The target was YALI0D06578p, from Saccharomycetales.

Target sequence: MSKGPNANADFQNQYNAFKESLQQLSRKIGEIEGESEEHKLVLETLQPMADDRKCFRMIGGVIVEKNVKDVQKDLETNFEQLKKVTDQLMQQYAKVQKEMKDWQVKNNVKVVQQ

Starting minibinder sequence: MEVELETPNGLRLTLRPFSPNYLVLSVEGASEDDLEEVIEFLREYGAYQGKSATFFVAVADDDGDMLVFFRVRR

Predicted starting complex, target first:
């Protein structure tokens, strides 16, 4: 296996590494967005209910009794954290995408899809 | 599309899909004491369908029924 005279194979491997990184980030973003939607659904359902109505959550493998007010607060906090993670992942996605584009331009790379 | 199920102990469940990966169900006449049975039943039901069903939140309504939220993953 020669790397010096066979630069096209090296560039193809680097392109595939960029592509795989973007795919992993895209999958993670989708997972976090799905979890955010689940939190939003429950918050919408709980919104018209009395604050002291009984709820149950799974925390660390244990069913924990709470009331609607506490569950709403917990879920609102988690929702904001998920939003922050989504923003961070989208920024990382944009950074990798830019790095891949800059790499392609710098090396005048033409990539053959398999 | 709603799916009606019954547990071995006679609890009636109405499952409603909310999104591709999320279920909401209504359990008629269920109490907090029945919740563990519902969670185990849906875990087994999901596994039979080739899916993972994980309990998220349950809320008791005024009539003593229970609205239960599950995550479903492939």
């Amino acid at each position: 296996m020669s790397k010096g005279p066979n630069a096209n194979a090296d560039f193809q491997n680097q392109y595939n590494a960029f592509k795989e990184s973007l795919q992993q980030l895209s999958r993670k973003i989708g997972e976090i967005e799905g979890e955010s939607e689940e939190h939003k659904l429950v918050l919408e359902t709980l919104q018209p209910m009395a604050d002291d109505r009984k709820c149950f959550r799974m925390i660390g493998g244990v069913i924990v009794e709470k009331n609607v007010k506490d569950v709403q607060k917990d879920l609102e906090t988690n929702f904001e954290q998920l939003k922050k993670v989504t923003d961070q992942l989208m920024q990382q996605y944009a950074k990798v995408q830019k790095e891949m584009k800059d790499w392609q331009v710098k090396n005048n790379v033409k990539v053959v899809q398999q | 599309m709603e799916v009606e199920l019954e547990t071995p102990n006679g609890l009636r469940l109405t499952l409603r899909p909310f999104s591709p990966n999320y279920l909401v169900l209504s359990v008629e006449g269920a109490s907090e004491d029945d919740l563990e049975e519902v969670i185990e039943f849906l875990r087994e039901y999901g596994a039979y369908q080739g899916k993972s069903a994980t309990f998220f939140v349950a809320v008791a309504d005024d009539d003593g029924d229970m609205l239960v939220f599950f995550r479903v993953r492939r």

All structures were computational models, and all binding outcomes were predicted from them rather than measured.

## Step 1: positions 55 and 62

The binder swaps F55→P/D62→E were predicted to be damaging. In strand 4, F55 had rested against target F56, R57 and M58, whereas proline kept only M58. Binder loop residue 62 lost its salt bridge to target R53. Either loss could have contributed, and the starting design remained the template.

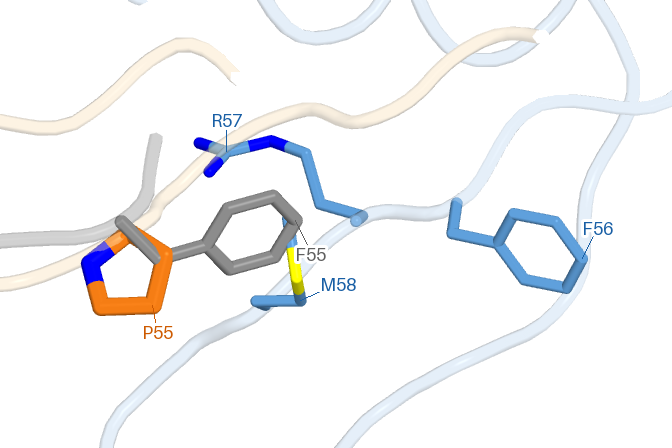
F55→P beside target F56, R57 and M58, with the old side chain gray, the new one orange and target residues blue. Here and below, any dashes link polar atoms that lie close in one sampled model; only those that persist from model to model count as bonds in the text.

## Step 2: position 61

D61→M improved predicted binding and became the template. The aspartate, in binder strand 4, had only grazed target R53. Methionine lay against M49 in a target loop, although binder V59 lost contact with target L46. A flexible, nonpolar side chain probably suited M49 better than a short, charged one.

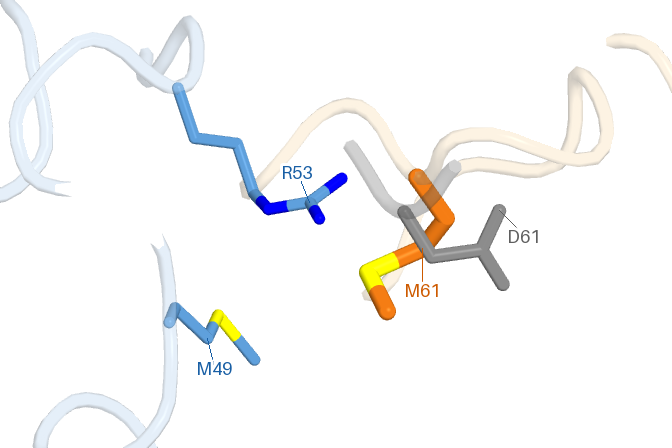
D61→M with target M49 and R53.

## Step 3: positions 18 and 56

Predicted binding was reduced by F18→L/F56→W. Leucine in binder strand 2 preserved the contact with target L41. Tryptophan in strand 4 kept target H39 and V42 and reached E38, but lost L75. Weaker nonpolar packing at either position could have been responsible.

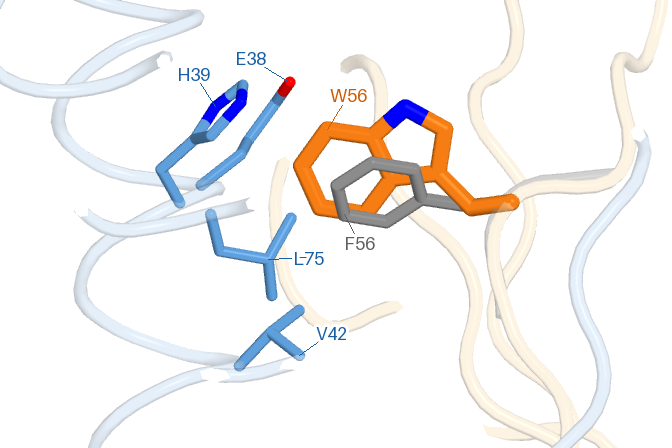
F56→W with target E38, H39, V42 and L75.

## Step 4: positions 56 and 69

F56→L/F69→W also lowered predicted binding. Leucine made a backbone hydrogen bond to target R57 but gave up the ring's packing against H39, V42 and L75. In binder strand 5, tryptophan retained target T45 but not V42. Both swaps thus uncovered V42, a plausible cost that could not be assigned to either alone.

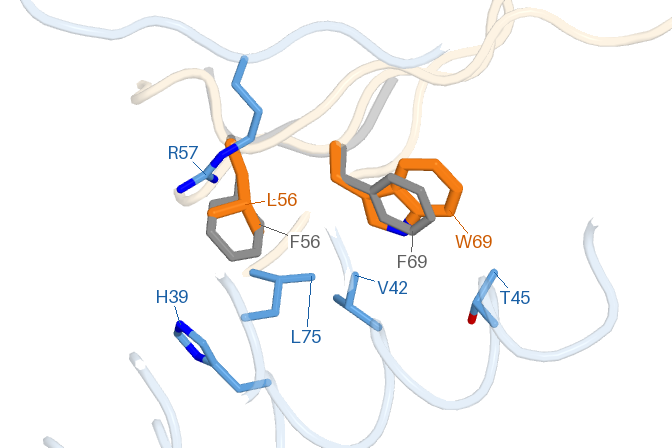
F56→L/F69→W with target H39, V42, T45, R57 and L75.

## Step 5: position 62

Alone, D62→E was predicted to be tolerated, with no clear gain, and was not retained. The longer acid preserved the salt bridge to target R53 and also packed against it, while binder A60 lost a backbone hydrogen bond to that arginine. This pointed to proline as the likelier liability in step 1.

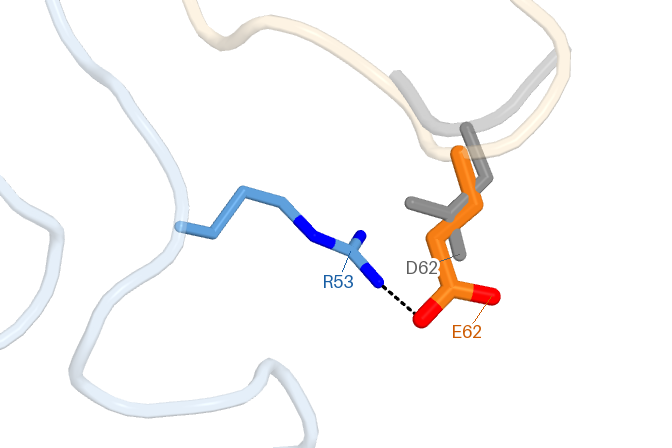
D62→E with target R53.

## Step 6: position 57

V57→Y greatly reduced predicted binding. Valine in binder strand 4 had contacted target R57, and tyrosine additionally reached V42, L46, C55 and V71. However, binder F55 lost target F56, and binder F56 lost target H39 and L75. The bulky ring apparently made its contacts at its neighbors' expense.

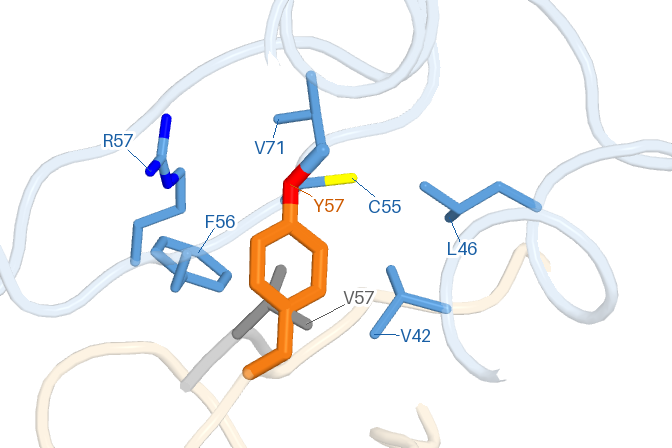
V57→Y with target V42, L46, C55, F56, R57 and V71.

## Step 7: position 14

Predicted binding was essentially unchanged by T14→V, and the template stayed the same. Neither residue made a persistent target contact from this position in binder strand 2, consistent with the small effect of exchanging a hydroxyl for a methyl group.

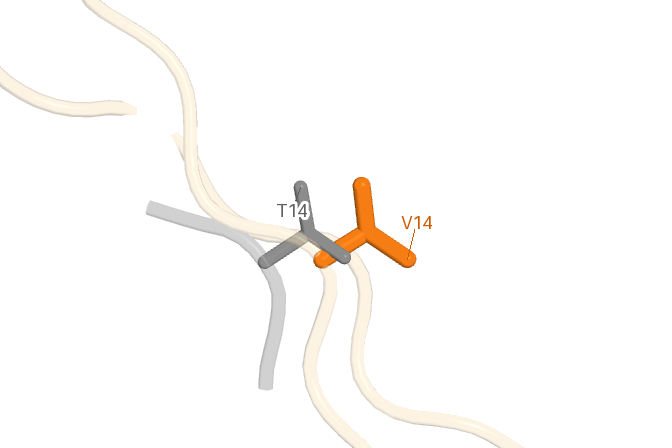
T14→V, with no target residue close enough to be drawn.

## Step 8: positions 35 and 60

The pair L35→F/A60→E was predicted to be damaging. Phenylalanine in binder helix 1 met target F56 and I63, as leucine had. Glutamate in strand 4 kept alanine's backbone hydrogen bonds to target R53 and K54 and its packing on K54, but formed no salt bridge. The contacts did not explain the decline.

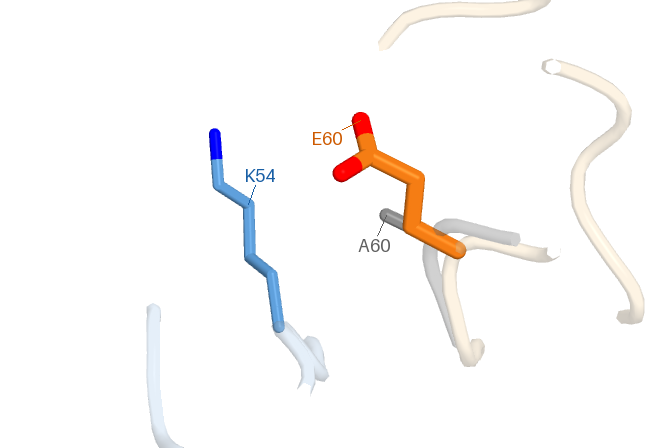
A60→E with target K54.

## Step 9: position 58

A large drop in predicted binding followed A58→I. Both residues, in binder strand 4, packed against target F56 and shared a backbone hydrogen bond with it. Nearby, binder F55 lost target F56 and R57, and binder M66 lost target F56. The branched side chain probably crowded the paired strands, and new contacts from binder S19 and E32 did not compensate.

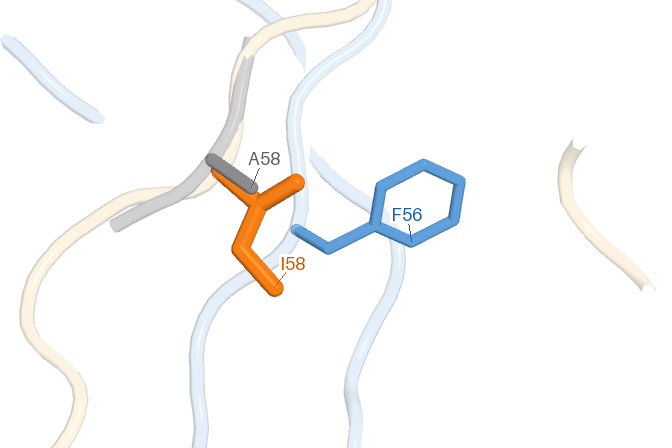
A58→I with target F56.

## Step 10: position 35

L35→V reduced predicted binding. The shorter side chain still touched target F56 but no longer reached I63, although binder I39 gained target M58. With step 8, this suggested that leucine fitted this nonpolar strand surface well, though phenylalanine was never tested alone.

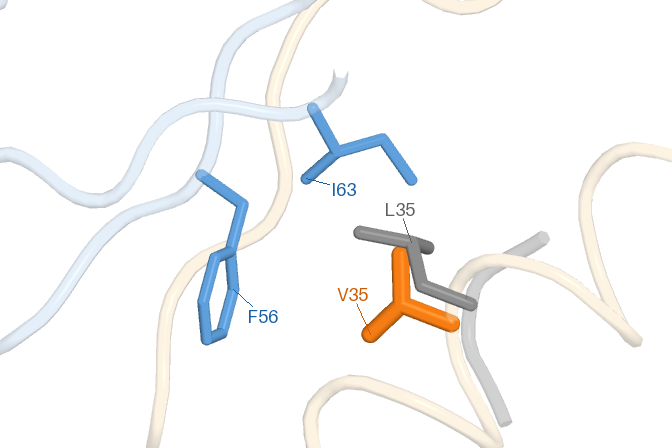
L35→V with target F56 and I63.

## Step 11: position 19

The swap S19→H was predicted to be tolerated but offered no clear advantage and was not kept. Serine in binder strand 2 had brushed target E38 and L41, and histidine only skimmed E37. The position seemed too peripheral for either to matter much.

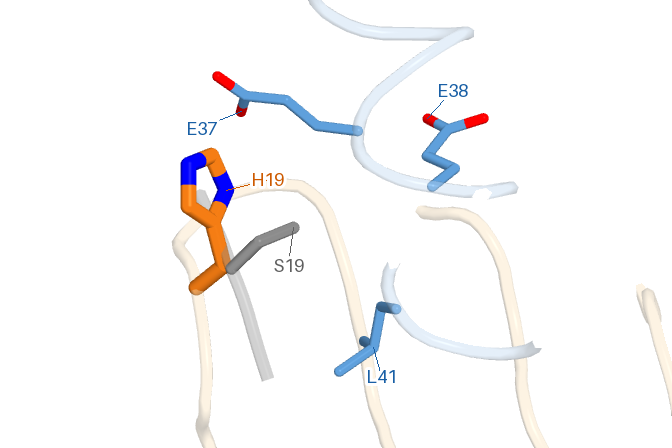
S19→H with target E37, E38 and L41.

## Step 12: position 55

On its own, F55→P was predicted to be damaging. Proline again kept target M58 while losing F56 and R57. Binder F56 gained a backbone hydrogen bond with target M58 but lost H39, and binder M66 lost target F56. Removal of the aromatic ring probably outweighed the added bond.

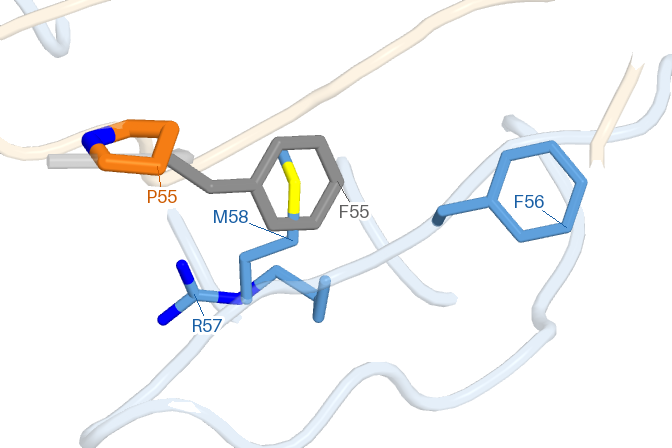
F55→P with target F56, R57 and M58.

## Step 13: positions 55 and 62

Predicted binding fell sharply with F55→G/D62→E. The complex could not be modeled reliably, so no contacts could be assigned. Because D62→E alone had been tolerated, glycine was the likelier cause: it removed the side chain that had covered target F56, R57 and M58 and may have loosened binder strand 4.

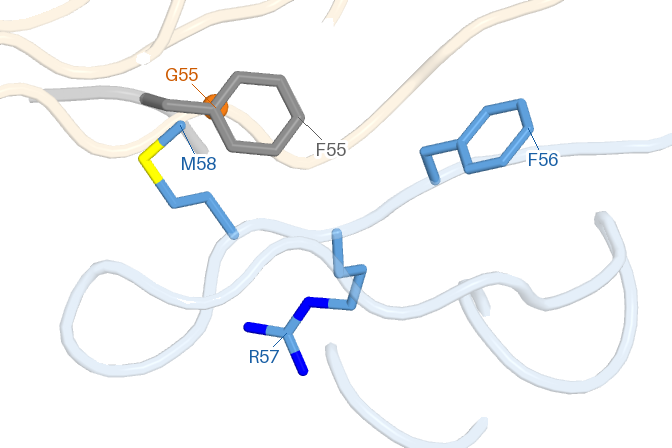
F55→G with target F56, R57 and M58.

## Step 14: positions 22 and 62

Y22→L/D62→E was predicted to be advantageous and became the template, retaining M61. Tyrosine in binder strand 3 had lain against target E38, whereas leucine contacted both E38 and the nonpolar L41 on that helix. E62 again packed against target R53 and kept the salt bridge. Given the neutral step 5, leucine probably supplied the gain, although the swaps may have acted together.

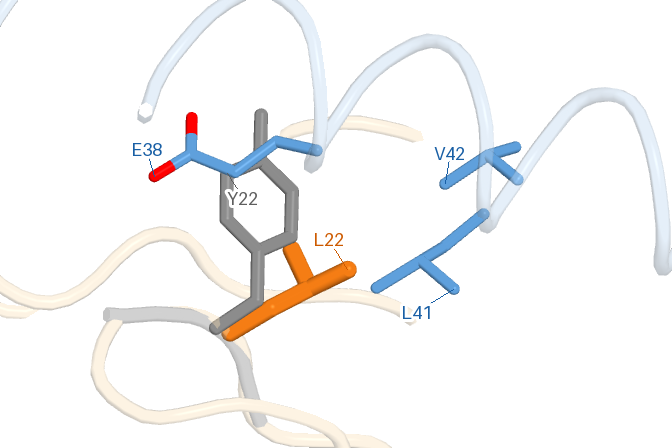
Y22→L with target E38, L41 and V42.

## Step 15: position 56

F56→W left predicted binding about the same and was not adopted. Tryptophan preserved packing against target E38, H39, V42 and L75, although the backbone hydrogen bond to R57 disappeared and binder V57 lost target V42. Unlike in step 3, L75 stayed covered and binder F18 was present. The templates also differed, so the earlier decline could not be pinned on F18→L.

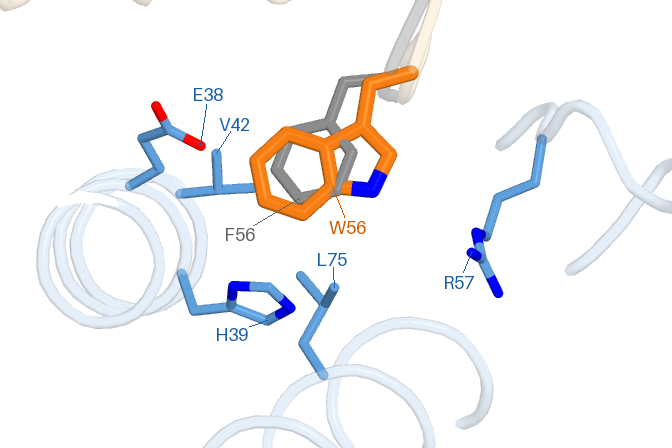
F56→W with target E38, H39, V42, R57 and L75.

## Step 16: position 55

Applied to the updated template, F55→P reduced predicted binding. Proline once more retained only target M58. Binder F56 and V57 gained contacts, but binder E36 lost target I63, and binder R73 lost its salt bridge to target E38. The repeated decline suggested that rearrangements nearby could not replace the phenylalanine.

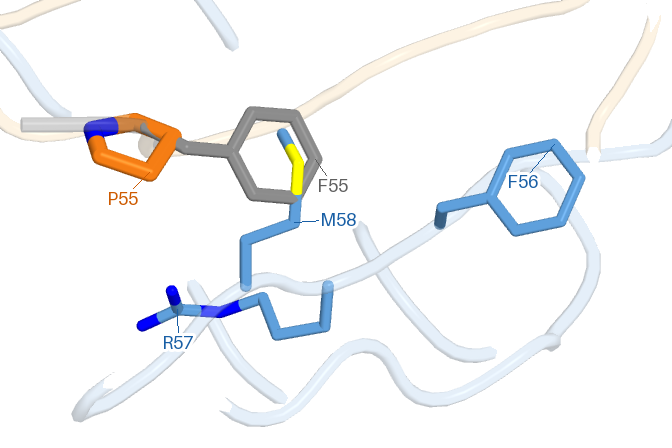
F55→P with target F56, R57 and M58.

## Final design and target preferences

The best design came from step 14 and carried Y22→L/D61→M/D62→E. Its predicted binding was greatly improved over the start, and its interface was modeled with confidence.

Final sequence: MEVELETPNGLRLTLRPFSPNLLVLSVEGASEDDLEEVIEFLREYGAYQGKSATFFVAVAMEDGDMLVFFRVRR

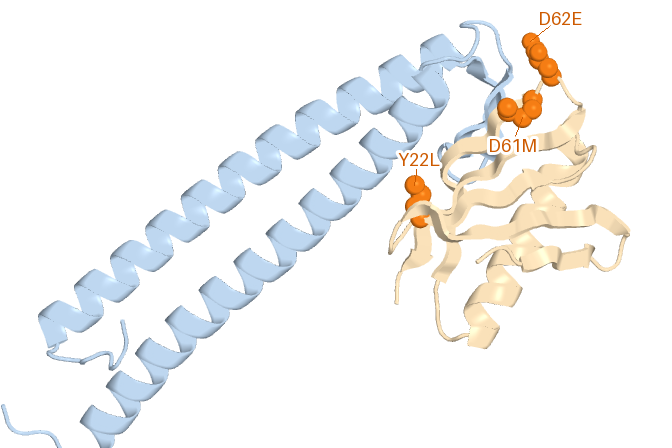
The whole final complex, with the target pale blue, the binder pale orange and side chains differing from the start shown as orange spheres.

The predictions favored pairing binder strand 4 with the target strand through backbone hydrogen bonds, from binder A58 to target F56 and from binder A60 to target K54. Along the binder strand, they favored phenylalanine at 55, an aromatic ring at 56 reaching target H39, V42 and L75, compact residues at 57 and 58, and methionine at 61 against target M49. Either acid at binder position 62 could pair with target R53.

On the flanks, the preferred binder had L35 against target F56 and I63, L22 and F18 against target L41, and F69 against target V42 and T45. Binder R71 and R73 formed salt bridges with the acidic target helix, but were never varied.

The predictions disfavored proline or glycine at binder position 55, added bulk at 57 or 58, and a shorter side chain at 35. Extra contacts were a poor trade when they displaced the packing of neighboring aromatic rings.